# Minibinder design against a BppU N-terminal domain-containing protein

The target was a bacterial BppU N-terminal domain-containing protein.

Target sequence: MTTLFLVQGDTGPQIQVNLTRADSGAAVDCSGGTSTLKVRARGSDTTLFTLTAANTGTDLQDGKLIFSVGNNLASIDAGSYEGEVNVQFSDGTVETVFEVVDLVIRDDFS

Starting binder sequence: RSALRIRPRVEPREDENGNWYLVQILRYDDGLRLEITVDDADMTREEAERLARRNERELRRYIEERLR

Predicted complex (target, then binder):
């Protein structure tokens, strides 16, 4: 599992997910829908926070889901976390992508 | 029905500014392909190559344990 290292209080990190069709390389159009990244503590069923993919330029049309952490790392304890990507398309169909991103959050202390 | 197979890769990539980062790539048997990145611009090429091999191995192990 790929481990992503984040620091408490950082607001700059972005997580980017690109969706394509493997046989053609064509982008999967995610515009008009809503795609999320839900973060929970490892082993927990409780979502701590949810990020929504930015709607900037043609990114969603090109299958690019960009999740900015924002202020969500300001109140989260150091530890190990998991992320799950969910893609809802404009026609109402939902693709749950079982993508587990291991997030290790470290103290920004002295 | 068969279990869905996922084929993981982790690759180093260079951005326009010469900064190196890792891309996690998942290919599903139904034709969906995901690339996952986090912008982390402090890596050298050699660090990215080493971490890509280690992370791919760990990711493959994780997926095999979850999917059986």
């Amino acid at each position: 599992m790929t481990t992503l290292f984040l620091v408490q209080g950082d607001t700059g990190p972005q997580i980017q997910v690109n969706l394509t069709r493997a046989d053609s390389g064509a982008a999967v159009d995610c515009s008009g829908g809503t795609s999320t990244l839900k973060v929970r503590a490892r082993g927990s069923d409780t979502t701590l926070f949810t990020l929504t993919a930015a709607n900037t330029g043609t990114d969603l049309q090109d299958g690019k889901l960009i999740f900015s952490v924002g202020n969500n790392l300001a109140s989260i304890d150091a530890g190990s976390y998991e992320g799950e990507v969910n893609v809802q398309f404009s026609d109402g169909t939902v693709e749950t992508v079982f993508e587990v991103v291991d997030l290790v959050i470290r103290d920004d202390f002295s | 029905r068969s279990a869905l197979r996922i084929r993981p890769r982790v690759e180093p990539r260079e951005d326009e500014n010469g900064n190196w980062y890792l891309v996690q790539i998942l290919r599903y048997d139904d034709g969906l392909r995901l690339e996952i990145t986090v912008d982390d611009a402090d890596m050298t090429r050699e660090e990215a190559e080493r971490l890509a091999r280690r992370n791919e191995r760990e990711l493959r192990r994780y997926i095999e344990e979850r999917l059986r």

All structures and binding outcomes here were computed, with no affinity measurements behind them.

## The paired strand and its neighbours

Trial 1 made Leu34Met in binder strand 3, where leucine lay against target Val17, Leu19 and Val97. The variant was predicted to bind better and became the working design. Methionine kept those partners, while binder Gln24 gained packing against target Thr2, and binder Leu32 against target Leu19. The flexible side chain may have let the hydrophobic surfaces settle together.

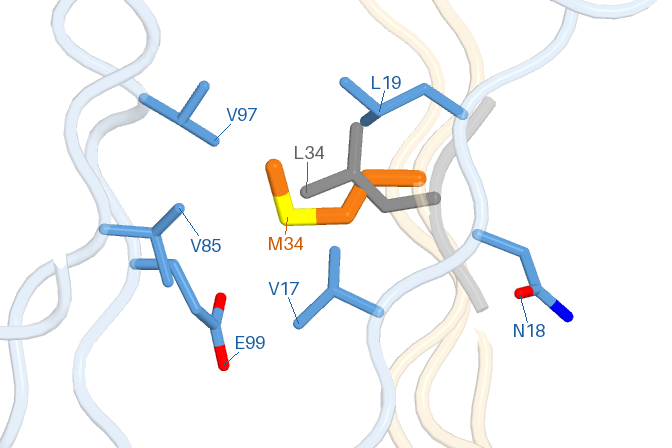
Leu34Met, with the old side chain gray, the new one orange and target residues, including Val17, Leu19 and Val97, blue. Dashes in these pictures mark polar contacts in a single prediction; the discussion ignores those that don't recur across predictions.

Trial 2 combined Gln24Ser, Glu35Ser, Leu59Phe and Leu67Ile. In the binder, Gln24 on strand 2 had touched target Thr2, Glu35 had shared a backbone hydrogen bond with target Asn18, and helix residues Leu59 and Leu67 had met target Met1 and Phe98, respectively. Binding was predicted to be far worse. No reliable pose emerged, so contacts could not identify the cause.

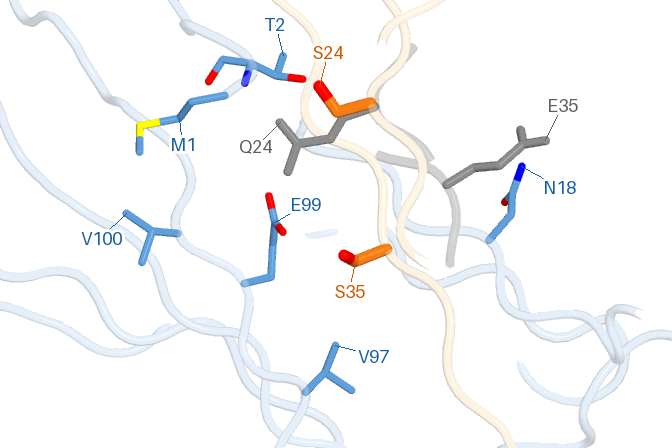
Glu35Ser and Gln24Ser, laid onto the earlier pose, near target Thr2, Asn18 and Glu99.

Trial 3 introduced Leu26Arg in strand 2 and Ile63Ala in the helix, where both original residues grazed target Phe98. The pair was predicted to be severely damaging, and the binder could not be placed with confidence. Adding charge and removing hydrophobic bulk may have disturbed its own packing.

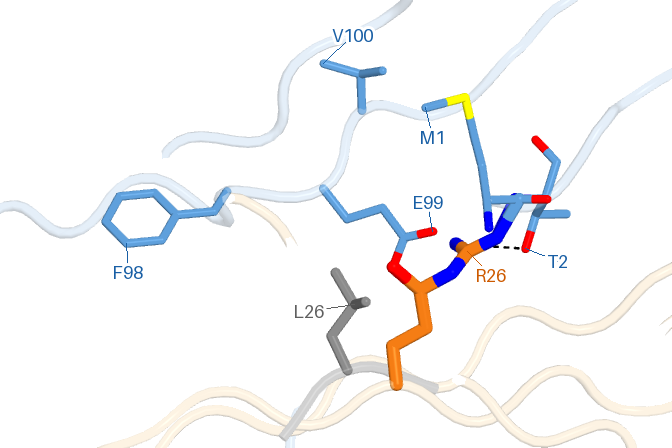
Leu26Arg near target Phe98, Glu99 and Val100.

Trial 4 paired Leu26Ile with Gly31Asp. The leucine had brushed target Phe98, and the strand 3 glycine had paired its backbone with target Ala22. The mutations were predicted to weaken binding greatly, leaving no dependable pose. Aspartate may have resisted a backbone shape open to glycine, though it was not tested alone.

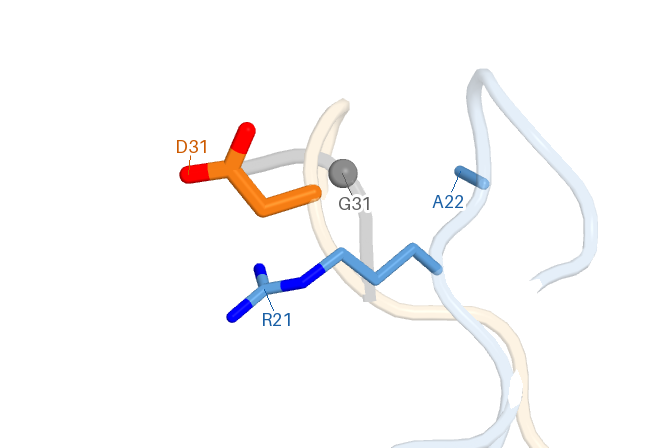
Gly31Asp beside target Arg21 and Ala22.

Trial 5 made Arg33Lys and Thr37Ser in strand 3. The old residues had formed backbone hydrogen bonds with target Thr20 and Gln16, respectively, and the arginine also touched target Ala22. Predicted to be advantageous, both mutations entered the working design. Those contacts persisted. Binder Val10 and Leu22 reached target Thr3 and binder Leu26 reached target Val100, while binder Gln24 left target Thr2. The benefit may have come from a subtle reseating of the binder.

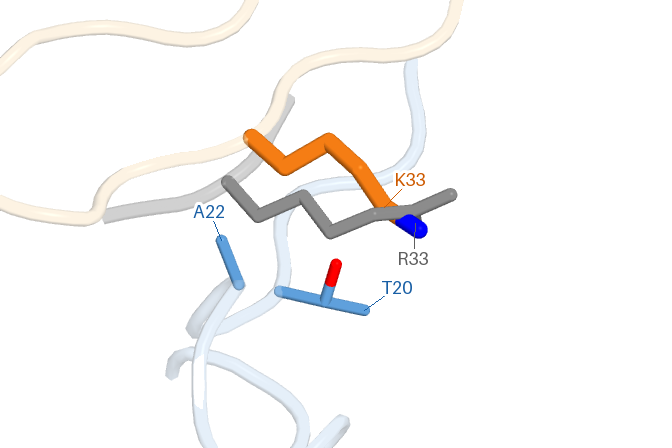
Arg33Lys beside target Thr20 and Ala22.

## The helix and the adjoining sheet

Trial 6 combined Ile36Ala and Leu59Tyr. The strand 3 isoleucine had rested on target Leu4, Val17 and Val101, while the helix leucine skimmed target Val100. Predicted binding stayed about the same, and neither was kept. Alanine retained only target Val101, and binder contacts with target Arg21 and Ala22 were lost. A new hydrogen bond from tyrosine to the target Val100 backbone perhaps compensated.

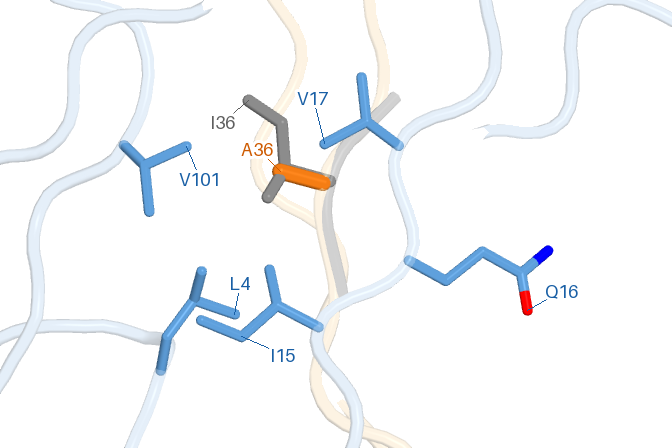
Ile36Ala near target Leu4, Val17 and Val101.

Trial 7 made Leu22Arg in strand 2 and Arg66Ile in the helix. The leucine had touched target Thr3, and the arginine had formed salt bridges with target Glu82 and Glu99, close to target Arg40. The variant was predicted to bind far worse. Binder Arg22 hydrogen-bonded to the target Thr3 backbone and binder Ile66 met target Phe98, but the salt bridges were gone, a plausible part of the cost.

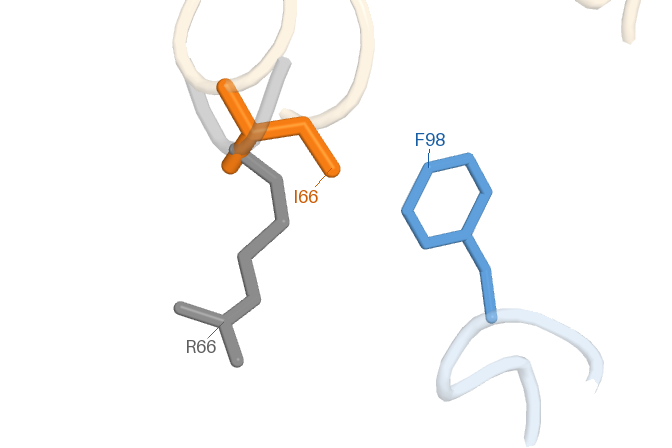
Arg66Ile near target Phe98, with the old binder laid onto the new pose.

Trial 8 tested Glu58Asp, at a helix position in marginal contact with target Met1. It was predicted to be tolerated, without a gain, and was not kept. Aspartate sat more firmly against that methionine, but shortening the side chain at constant charge apparently mattered little.

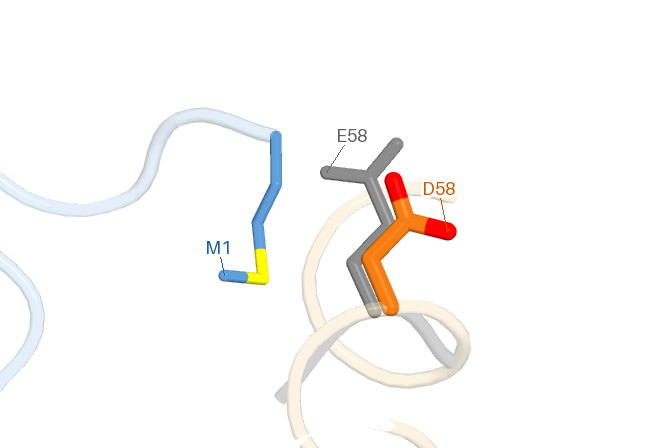
Glu58Asp beside target Met1.

Trial 9 joined Arg1His with Ser37Val. The terminal arginine had grazed target Thr96 and Phe98, and the serine had paired with the target Gln16 backbone. The mutations were predicted to weaken binding. That pairing survived, but the pose shifted and binder Val10, Leu22 and Gln24 all lost target Thr3, which may explain the decline.

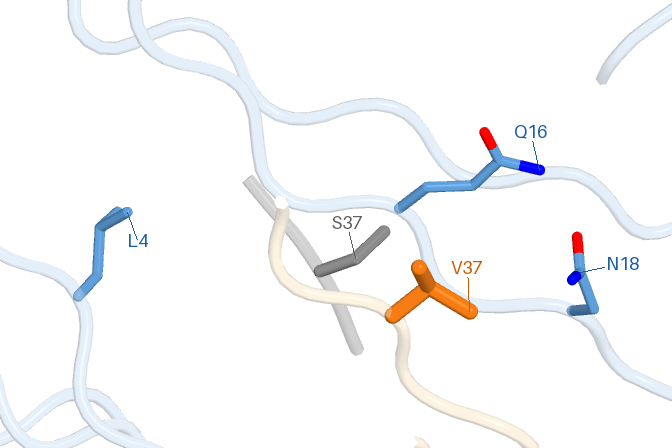
Ser37Val near target Leu4, Gln16 and Asn18.

Trial 10 made Ile6Met, at a loop position touching target Phe98, and Val38Ile, at a strand 3 position touching target Leu4 and Leu6. Predicted binding hardly changed, so the working design stood. Binder Ile38 added target Phe5, whereas binder Met6 held no lasting contact, so gain and loss may have cancelled.

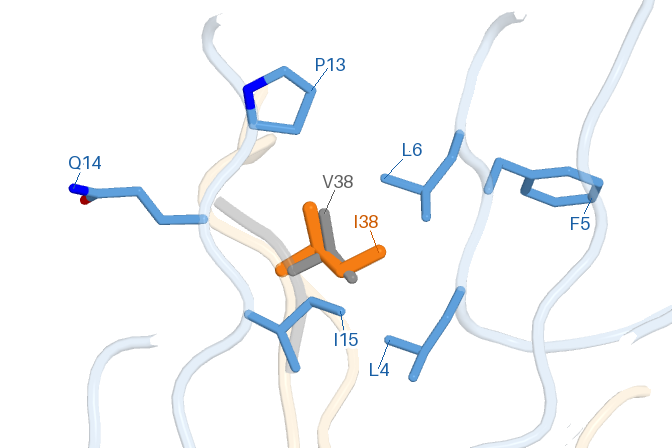
Val38Ile near target Leu4, Phe5 and Leu6.

Trial 11 introduced Ile63Trp where the helix rested on target Val100. It was predicted to be neutral and was set aside. Tryptophan also reached target Glu99, but binder Arg66 lost its salt bridge to target Glu82. The extra bulk seemed to trade one contact for another.

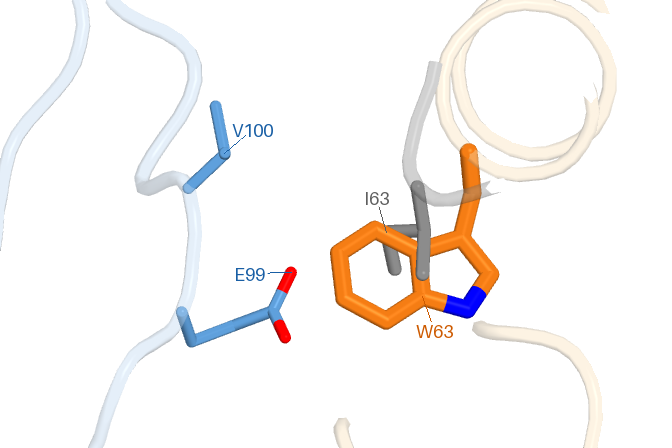
Ile63Trp beside target Glu99 and Val100.

Trial 12 combined Val38Ile with the helix mutations Leu51Ala, Leu59Tyr and Tyr62Phe. Binder Val38 had touched target Leu4 and Leu6, binder Leu51 had met target Met1, and binder Leu59 had grazed target Val100. Binder Tyr62 had lain against target Arg42, Glu82 and Val100, hydrogen-bonding to the glutamate. The set was predicted to strengthen binding, and all four were carried forward.

Binder Phe62 gave up the hydrogen bond but added target Asp102, and binder Ile38 added target Phe5. The alanine made no stable contact, the new tyrosine still only grazed target Val100, and binder Asn55 gained a hydrogen bond to the target Thr3 backbone. The helix may have fitted more comfortably, but no single mutation could be credited.

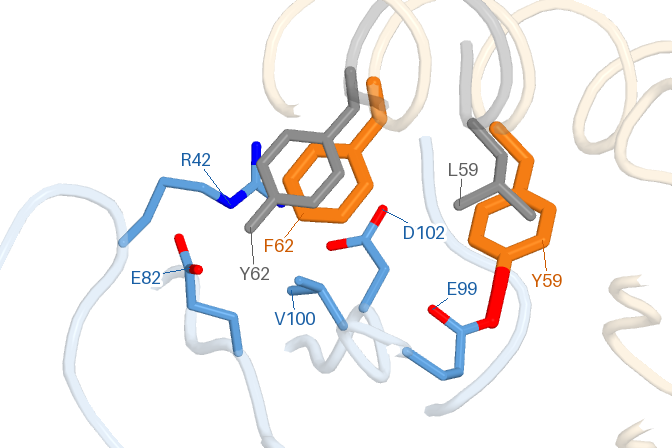
Tyr62Phe and Leu59Tyr near target Arg42, Glu82, Val100 and Asp102.

## The target's N-terminus and the strand around Phe98

Trial 13 made Arg1Val and Tyr59Asp. The arginine had lightly touched target Glu95 through Phe98, and the tyrosine had skimmed target Val100. The pair was predicted to be highly damaging. Valine settled on target Phe98, and aspartate hydrogen-bonded to target Met1 and Thr2, while binder contacts with target Leu4, Phe5 and Glu99 were lost. The new bonds may not have repaid the cost of partly burying a charge.

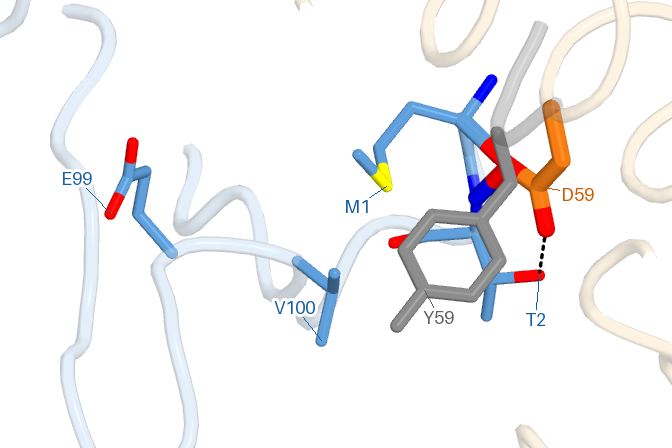
Tyr59Asp near target Met1, Thr2 and Val100.

Trial 14 introduced Arg27Val and Tyr28Phe in strand 2. The arginine had just reached target Ala22, and the tyrosine had brushed target Val97, Phe98 and Glu99. This variant was predicted to bind better and became the working design. Valine remained peripheral, while phenylalanine packed against target Phe98. Binder Arg5 gained a salt bridge with target Asp23, and binder Gln24 a hydrogen bond with target Thr3. Closer aromatic packing may have helped, though the mutations were not separated.

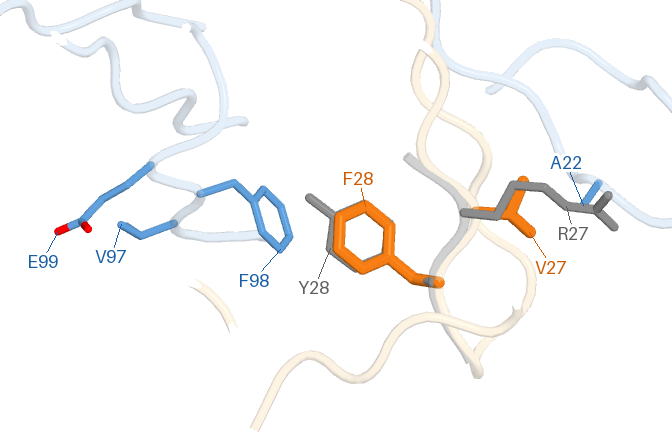
Tyr28Phe and Arg27Val near target Ala22 and Phe98.

Trial 15 combined Glu35Leu, Ile38Tyr, Asn55Gln and Phe62Tyr. In that order, the old residues had contacted the target at the Asn18 backbone, at Leu4 and Leu6, at Thr3, and across Glu82 and Glu99 through Asp102. Predicted binding became far worse. Strand pairing held, but binder Tyr38 exchanged target Leu6 for Ile15, and binder Tyr62 touched only target Met1 and Glu99. Earlier working designs had carried Tyr62, so crowding from the combination seemed likelier than intolerance of that residue.

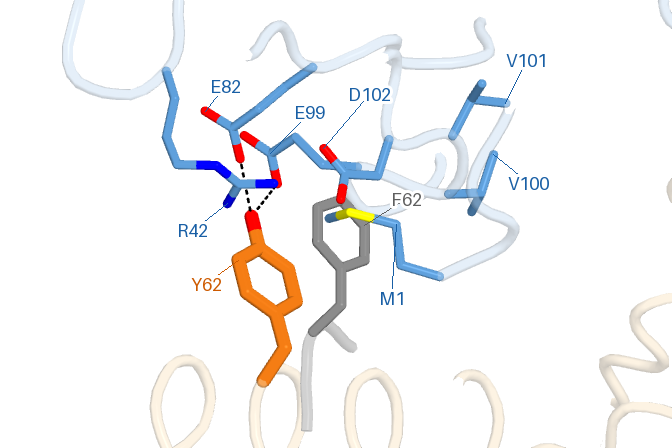
Phe62Tyr near target Met1, Glu82, Glu99 and Val100.

Trial 16 made Leu22Glu and Leu26Tyr, replacing leucines that rested on target Thr3 and Val100, respectively. The mutations were predicted to weaken binding sharply. Neither new residue kept a steady target contact, and binder Gln24 and Asn55 also lost target Thr3. These positions probably suited moderately sized nonpolar side chains.

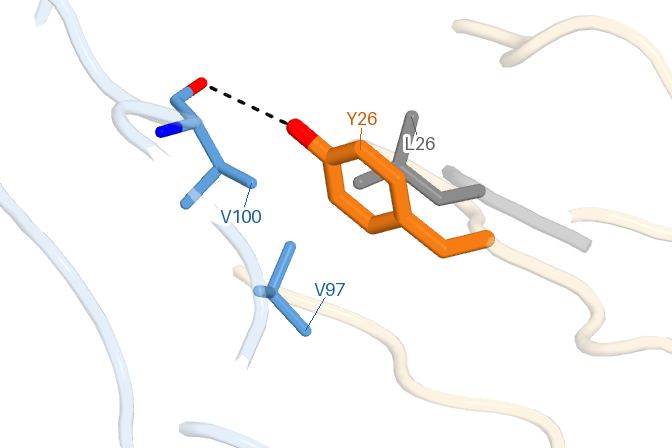
Leu26Tyr near target Val97 and Val100.

Trial 17 paired Phe28Glu, at the contact with target Phe98, with Glu35Asp, at the backbone pairing with target Asn18. The variant was predicted to bind far worse, and its placement was uncertain. Replacing an aromatic contact with a charge was a likely cause, and aspartate's low preference for strands may have contributed.

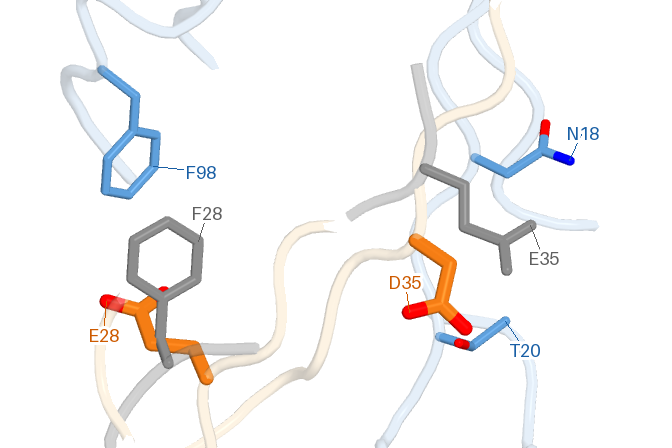
Glu35Asp and Phe28Glu, laid onto the earlier pose, near target Asn18, Thr20 and Phe98.

## The whole interface

The best design came from trial 14. It had a confidently modelled interface and was predicted to bind far better than the start. It carried Arg27Val, Tyr28Phe, Arg33Lys, Leu34Met, Thr37Ser, Val38Ile, Leu51Ala, Leu59Tyr and Tyr62Phe.

Final binder sequence: RSALRIRPRVEPREDENGNWYLVQILVFDDGLKMEISIDDADMTREEAERAARRNEREYRRFIEERLR

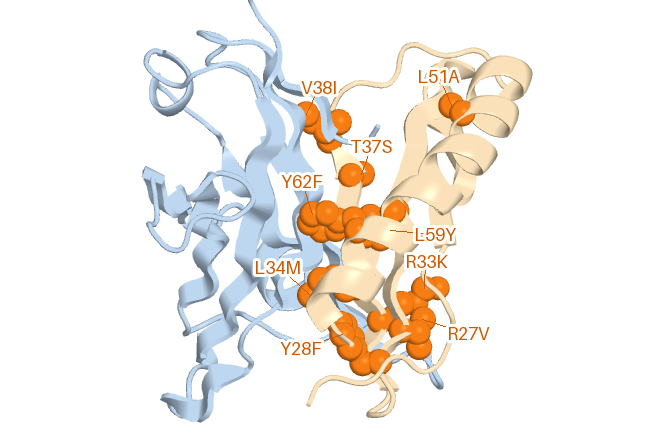
The final complex, with the target pale blue, the binder pale orange and side chains that differ from the start as orange spheres.

The predictions favored backbone pairing of binder positions 31, 33, 35, 37 and 39 with target Ala22, Thr20, Asn18, Gln16 and Gln14. Between them, the binder's hydrophobic Leu32, Met34, Ile36 and Ile38 covered nonpolar target residues including Leu19, Val17, Leu4 and Leu6. Only Met34 showed a benefit in isolation.

Beside this strand, the favored binder set Leu22 and polar Gln24 against target Thr3, Leu26 against target Val100, and aromatic Phe28 against target Phe98. Its helix placed Phe62 over the region around target Val100, and its Arg5 and Arg66 supplied positive charges for target Asp23 and Glu82.

The predictions disfavored variants with charges at binder positions 22, 26, 28 or 59, or with replacements of binder Leu26, Gly31, Glu35 or Arg66. Those changes all came with other mutations, so they were reasons for caution rather than established individual causes.